Nanobody mutations at a site on a protein adenylyltransferase

An exposed phenylalanine, on a helix lined with glutamates, was the most distinctive residue of this site on a protein adenylyltransferase from Methanobacteriaceae. Beside the helix ran a short strand bearing an aspartate and an arginine. All structures and outcomes described here came from computation, not measurement.

Target sequence: MESITSILNQEKIIFAYLHGSFLKENFRDIDLAIYLEKKLDKKEALHLEFEIESELENAIHFPVDVRILNHSPLSFRYNVFKEGTLLFSKDELTRSDFISLTMVMYHDFNFYRKRYMKEALGLEI

Starting nanobody (VHH) sequence: QVQLVESGGGSAQPGGSLRLSCAVSGSTLTPYSLGWFRQAPGKQRELVARIANEGGLTNYADSVKGRFTISRDNGWNTVYLQSNSLKPEDSAVYYCNVKIKDYDDYPSYHYWGQGTQVTVSS

Numbering is sequential along each chain, with no antibody scheme, and residues belong to the binder unless marked as the target's. In the starting model, CDR1 and CDR2 gathered around that phenylalanine, target Phe50. CDR3 reached the helix and the strand, while framework residues lay against target Glu57, His61 and Pro63.

Trial 1. Tyr32→Arg with Leu57→Val ranked worse than the starting design. In CDR1, Tyr32 had hydrogen-bonded to target Glu53 and the backbone of target Phe50, whereas arginine formed a salt bridge with target Glu49. In CDR2, the smaller valine still touched target His47 and Phe50. The new charge pair apparently did not cover the cost of one or both replacements.

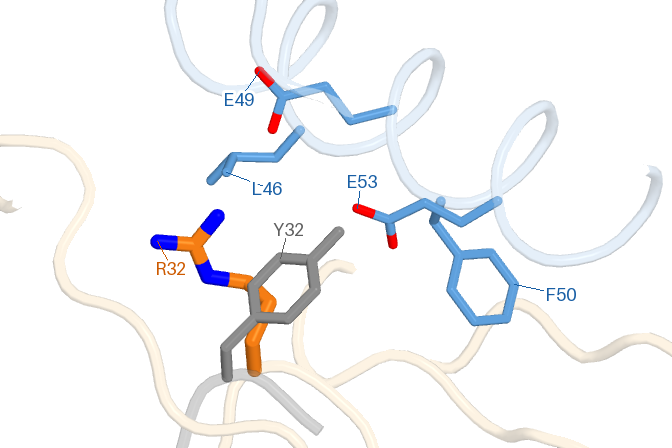
Tyr32→Arg near target Glu49, Phe50 and Glu53, with the old side chain in gray, the new one in orange and target residues in blue. These views use one predicted model apiece and draw its polar contacts as dashes; the text follows the consensus of the predictions, so the two can differ.

Trial 2. Asp105→Asn with Tyr106→Asp left the ranking about where it was. Both CDR3 positions were peripheral in this model: residue 105 only grazed target Arg67 and Pro73 in either form, and Tyr106 only brushed target Phe76. Asp106 made a backbone hydrogen bond to target Arg67 with no evident net benefit, so the starting design was retained.

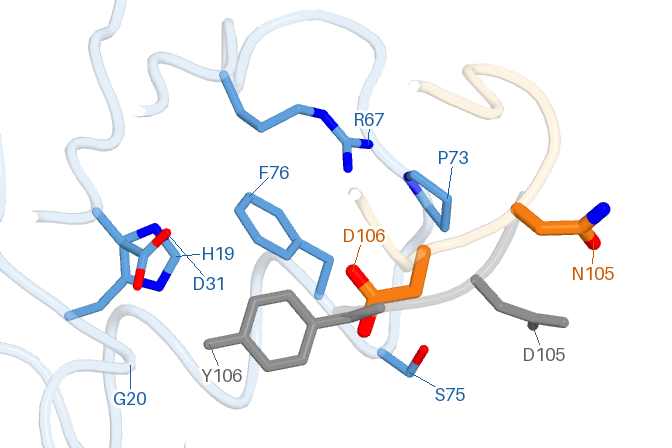
Tyr106→Asp and Asp105→Asn, with target Arg67, Pro73 and Phe76 among the residues drawn.

Trial 3. Ala52→Ser ranked higher and became the best design so far. This CDR2 residue rested on target Phe50 before and after, and the new contacts arose nearby. Arg50 gained a salt bridge to target Glu53 and a hydrogen bond to target Ser54, and Glu54 gained a backbone hydrogen bond to target His47. The small polar side chain may have helped by repositioning its neighbours.

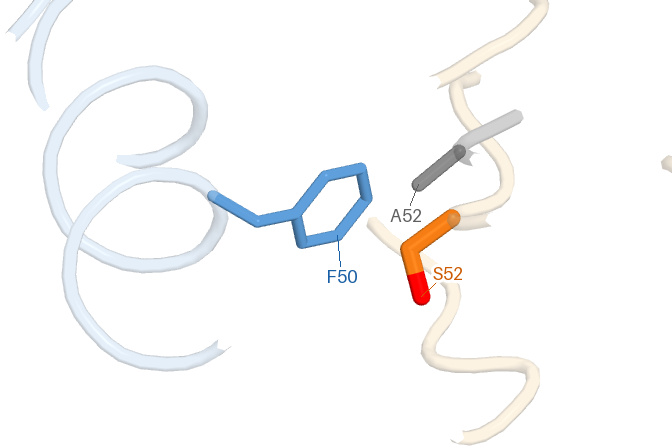
Ala52→Ser beside target Phe50.

Trial 4. Thr28→Ser with Lys99→Leu was predicted to stabilize the complex, and both were carried forward. Residue 28, in CDR1, had no lasting contact in either form. In CDR3, Lys99 had formed salt bridges with target Glu53 and Asp65 and a hydrogen bond to the target Val64 backbone; leucine simply lay against target Asp65. Tyr32, Phe37 and Leu47 gained contacts, while those acquired in trial 3 disappeared. Burying a charge costs hydration, and with Lys101 serving the same acids, a second lysine may not have repaid that cost. Neither mutation was tested alone, however.

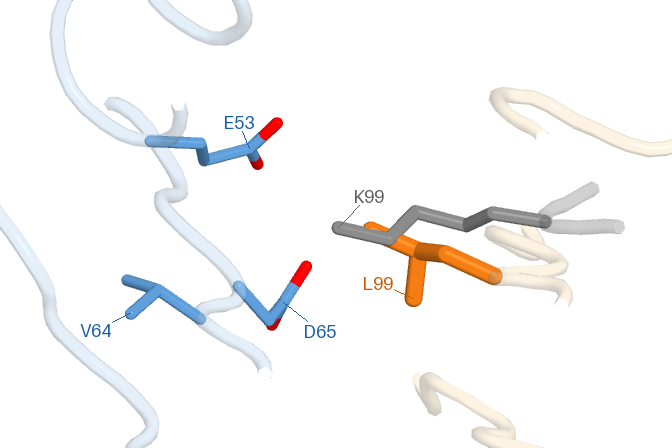
Lys99→Leu with target Glu53, Val64 and Asp65.

Trial 5. Thr58→Tyr with Asn59→Pro ranked far lower than the best design so far. In CDR2, Asn59 had hydrogen-bonded to target Asn58 and the target Ser54 backbone. Proline touched target Phe50 and Ser54 but made neither bond, and Tyr58 found no steady partner. Glu54 also lost its salt bridge to target Lys43, and Leu57 left target His47. Proline may have distorted this stretch of backbone, although the bulky tyrosine could have contributed.

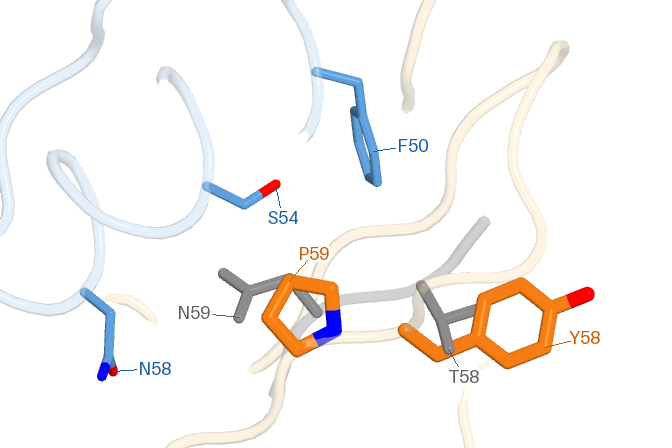
Asn59→Pro and Thr58→Tyr with target Phe50, Ser54 and Asn58.

Trial 6. Ser52→Ala with Asp105→Tyr came out about level and was not kept. Alanine met target Phe50 as serine had, and residue 105 stayed at the fringe, near target Pro73, Ser75 and Phe76. Hydrogen bonds from Asn59 to the target Ser54 backbone and from the Tyr106 backbone to target Arg67 were lost. The contacts did not explain why undoing trial 3 had no clear cost here.

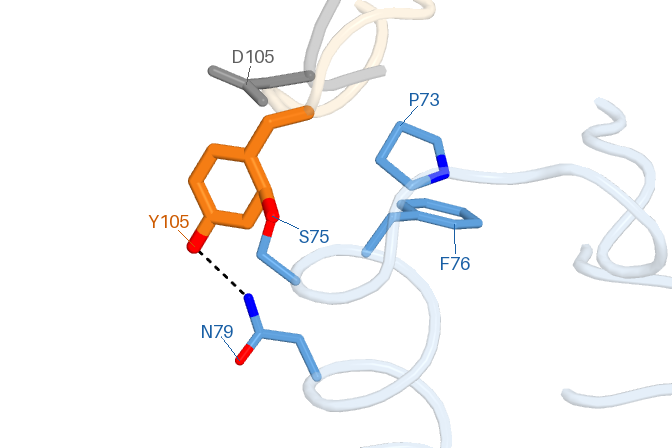
Asp105→Tyr near target Pro73, Ser75 and Phe76.

Trial 7. With Leu99→Asn and Tyr103→His, predicted affinity fell. Asparagine replaced leucine's packing against target Asp65 with a hydrogen bond. Further along CDR3, Tyr103 had lain against target Leu46 and hydrogen-bonded to target Glu49, but the shorter histidine did neither and only skimmed target Arg67. Tyr32 and Leu47 lost contacts too, though His110 gained some. Either the missing tyrosine or renewed polarity at position 99 could account for the decline.

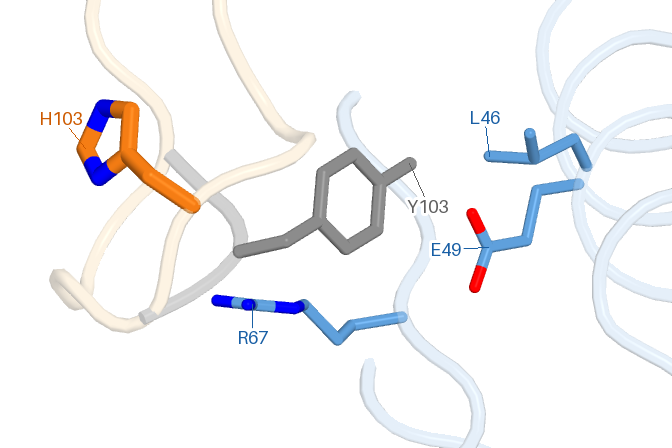
Tyr103→His with target Leu46, Glu49 and Arg67.

Trial 8. Tyr32→Asp with Ser33→Asn ranked about the same as the best design so far, which stayed in place. Aspartate gave up the tyrosine's packing and hydrogen bonds along the target helix at Leu46, Phe50 and Glu53. Asn33 kept serine's contact with target Phe50 and added its own hydrogen bond to target Glu53. One CDR1 residue may therefore have partly covered for its neighbour.

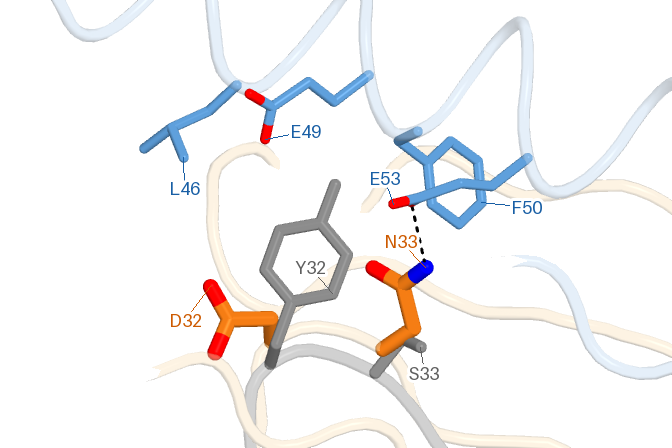
Tyr32→Asp and Ser33→Asn with target Leu46, Phe50 and Glu53.

Trial 9. Pro107→Val with Ser108→Asp came out behind in the prediction. Residue 107 of CDR3 kept its backbone hydrogen bond to target Arg67. Ser108 had hydrogen-bonded to both target Asp65 and Arg67, as suits a hydroxyl that can donate and accept. Aspartate formed a salt bridge with that arginine but brought negative charge close to target Asp31 and Asp65. Repulsion was a plausible cause, though losing proline's rigidity may also have mattered.

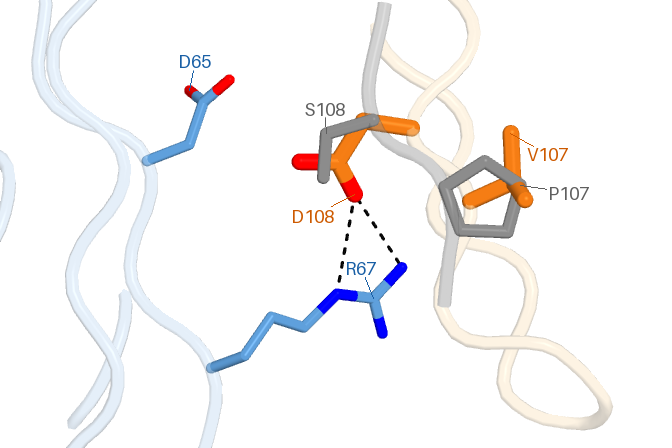
Ser108→Asp and Pro107→Val with target Asp65 and Arg67.

Trial 10. Lys101→Leu ranked far worse. This CDR3 lysine had formed salt bridges with target Glu49, Glu53 and Asp65 and hydrogen-bonded to the target Val66 backbone, linking helix and strand. The leucine variant could not be placed reliably on the target, so its contacts were unknown. The acidic cluster probably needed a positive charge at this position, unlike at position 99.

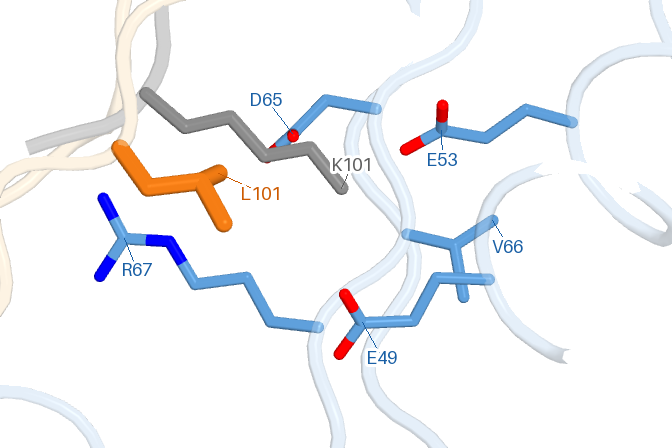
Lys101→Leu with target Glu49, Glu53, Asp65 and Val66.

Trial 11. Asp104→Glu with His110→Phe raised predicted affinity, and both CDR3 mutations entered the best design so far. Residue 104 scarcely reached target Pro73 in either form. His110 had touched target Asp29 and Pro63, and phenylalanine extended that contact to target Val64 and Asp65. Broader packing by a nonpolar ring was the likelier explanation, although the two mutations were not separated. The gain came despite the loss of the salt bridge from Glu54 to target Lys43.

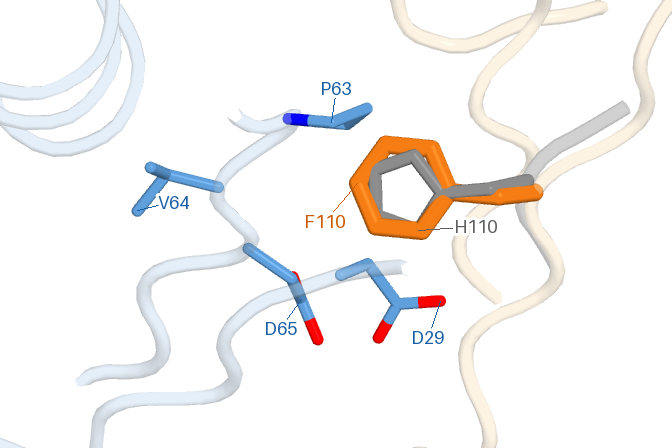
His110→Phe with target Asp29, Pro63, Val64 and Asp65.

Trial 12. Glu54→Trp with Lys101→Arg was predicted to destabilize the complex. Arginine reproduced the lysine's contacts, including its salt bridges. In CDR2, tryptophan stayed on target Leu46 but exchanged target Lys43 for His47. Meanwhile Tyr32 lost its hydrogen bonds to the target helix backbone and its packing against target Phe50. Either larger side chain might have disturbed the fit; preserving the charge at 101 was not enough in this pair.

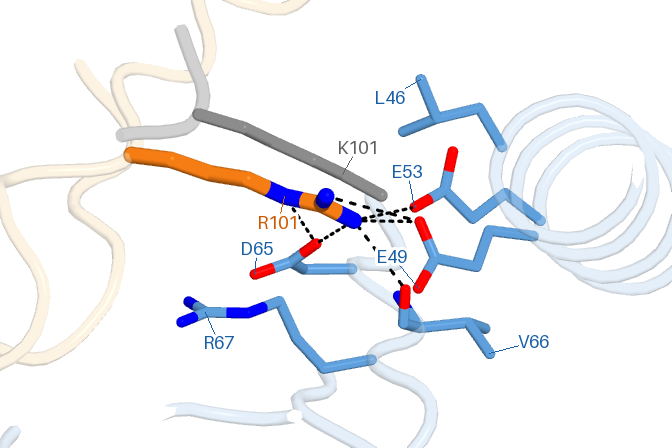
Lys101→Arg with target Glu49, Glu53, Asp65 and Arg67.

Trial 13. The design with Asp102→Gln and Tyr106→His ranked lower. Both original residues had made backbone hydrogen bonds to target Arg67, and by this stage Tyr106 also lay across target Arg67, Ser72, Pro73 and Phe76. Their replacements hardly reached the arginine, and Pro107 lost its backbone bond to it as well, although Tyr103 gained a contact there. This suggested that the side-chain changes had shifted the CDR3 backbone.

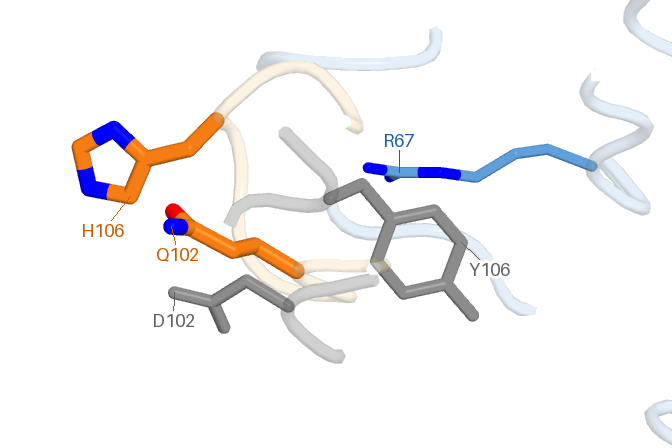
Tyr106→His and Asp102→Gln near target Arg67, with the old binder laid onto the new pose.

Trial 14. Arg50→Tyr came out far behind in the prediction. At the start of CDR2, Arg50 had rested against target Phe50 while forming a salt bridge with target Glu57. No dependable binding arrangement emerged for the variant. Tyrosine offers a flat surface but no positive charge, so it presumably could not fill both roles.

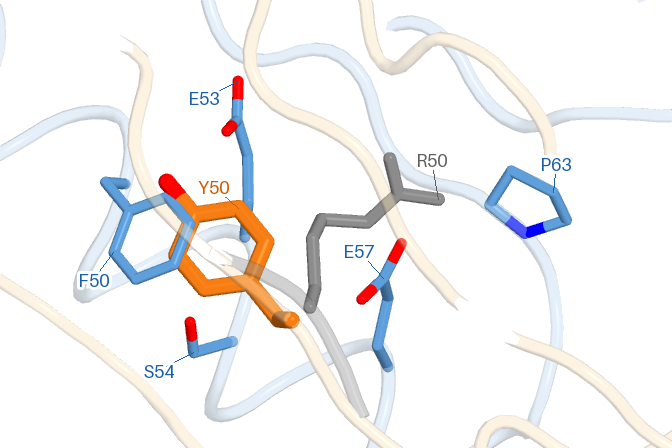
Arg50→Tyr near target Phe50, Glu53 and Glu57, with the variant laid onto the earlier design's pose.

Trial 15. Tyr32→Phe with Leu57→Tyr made little difference to the ranking and was not adopted. Phe32 still lay against target Leu46 and Phe50 but made none of the tyrosine's hydrogen bonds. Tyr57 covered target His47 and Phe50 as leucine had. The lost bonds may have been worth little, or were offset by new contacts such as a backbone hydrogen bond from Tyr60 to target Asn58.

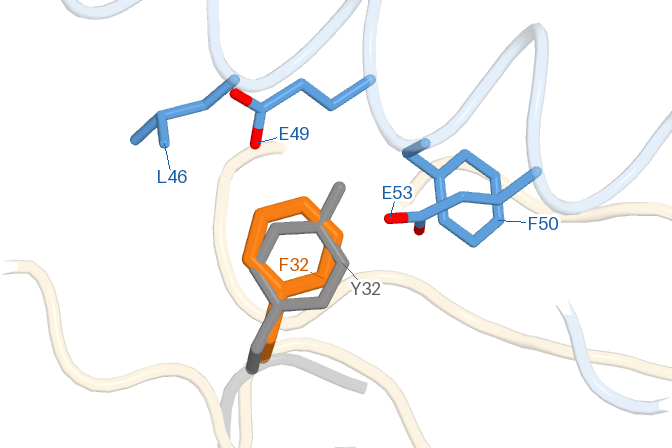
Tyr32→Phe with target Leu46, Phe50 and Glu53.

The best design overall came from trial 11 and carried Thr28→Ser, Ala52→Ser, Lys99→Leu, Asp104→Glu and His110→Phe. It ranked far better than the starting design, and its interface was predicted with confidence.

Final sequence: QVQLVESGGGSAQPGGSLRLSCAVSGSSLTPYSLGWFRQAPGKQRELVARISNEGGLTNYADSVKGRFTISRDNGWNTVYLQSNSLKPEDSAVYYCNVLIKDYEDYPSYFYWGQGTQVTVSS

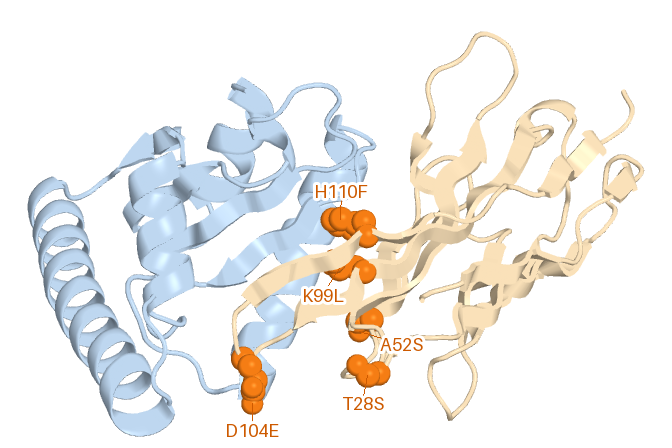
The whole final complex, with the target in pale blue, the binder in pale orange and side chains that differ from the start as orange spheres.

Against this target, the predictions most clearly favored two well-placed positive charges: Lys101 among target Glu49, Glu53 and Asp65, and Arg50 against target Phe50 and Glu57. An uncharged replacement at either position ranked far worse on its own. Near the target strand they favored nonpolar packing from Leu99 and Phe110, although each arrived with a second mutation. Beside target Phe50 they accepted a small residue at 52, with serine ahead of alanine in the only isolated comparison.

Paired mutations gave less direct support for a hydrogen-bonding amide at 59, a tyrosine at 103, a small neutral hydroxyl at 108, and a CDR3 that presented its backbone to target Arg67, as it did with Asp102 and Tyr106. Positions 32, 57 and 105 tolerated some variety. The predictions argued against removing either key positive charge and, more tentatively, against proline at 59, an acid at 108, or enlarging residues 54 and 101 together.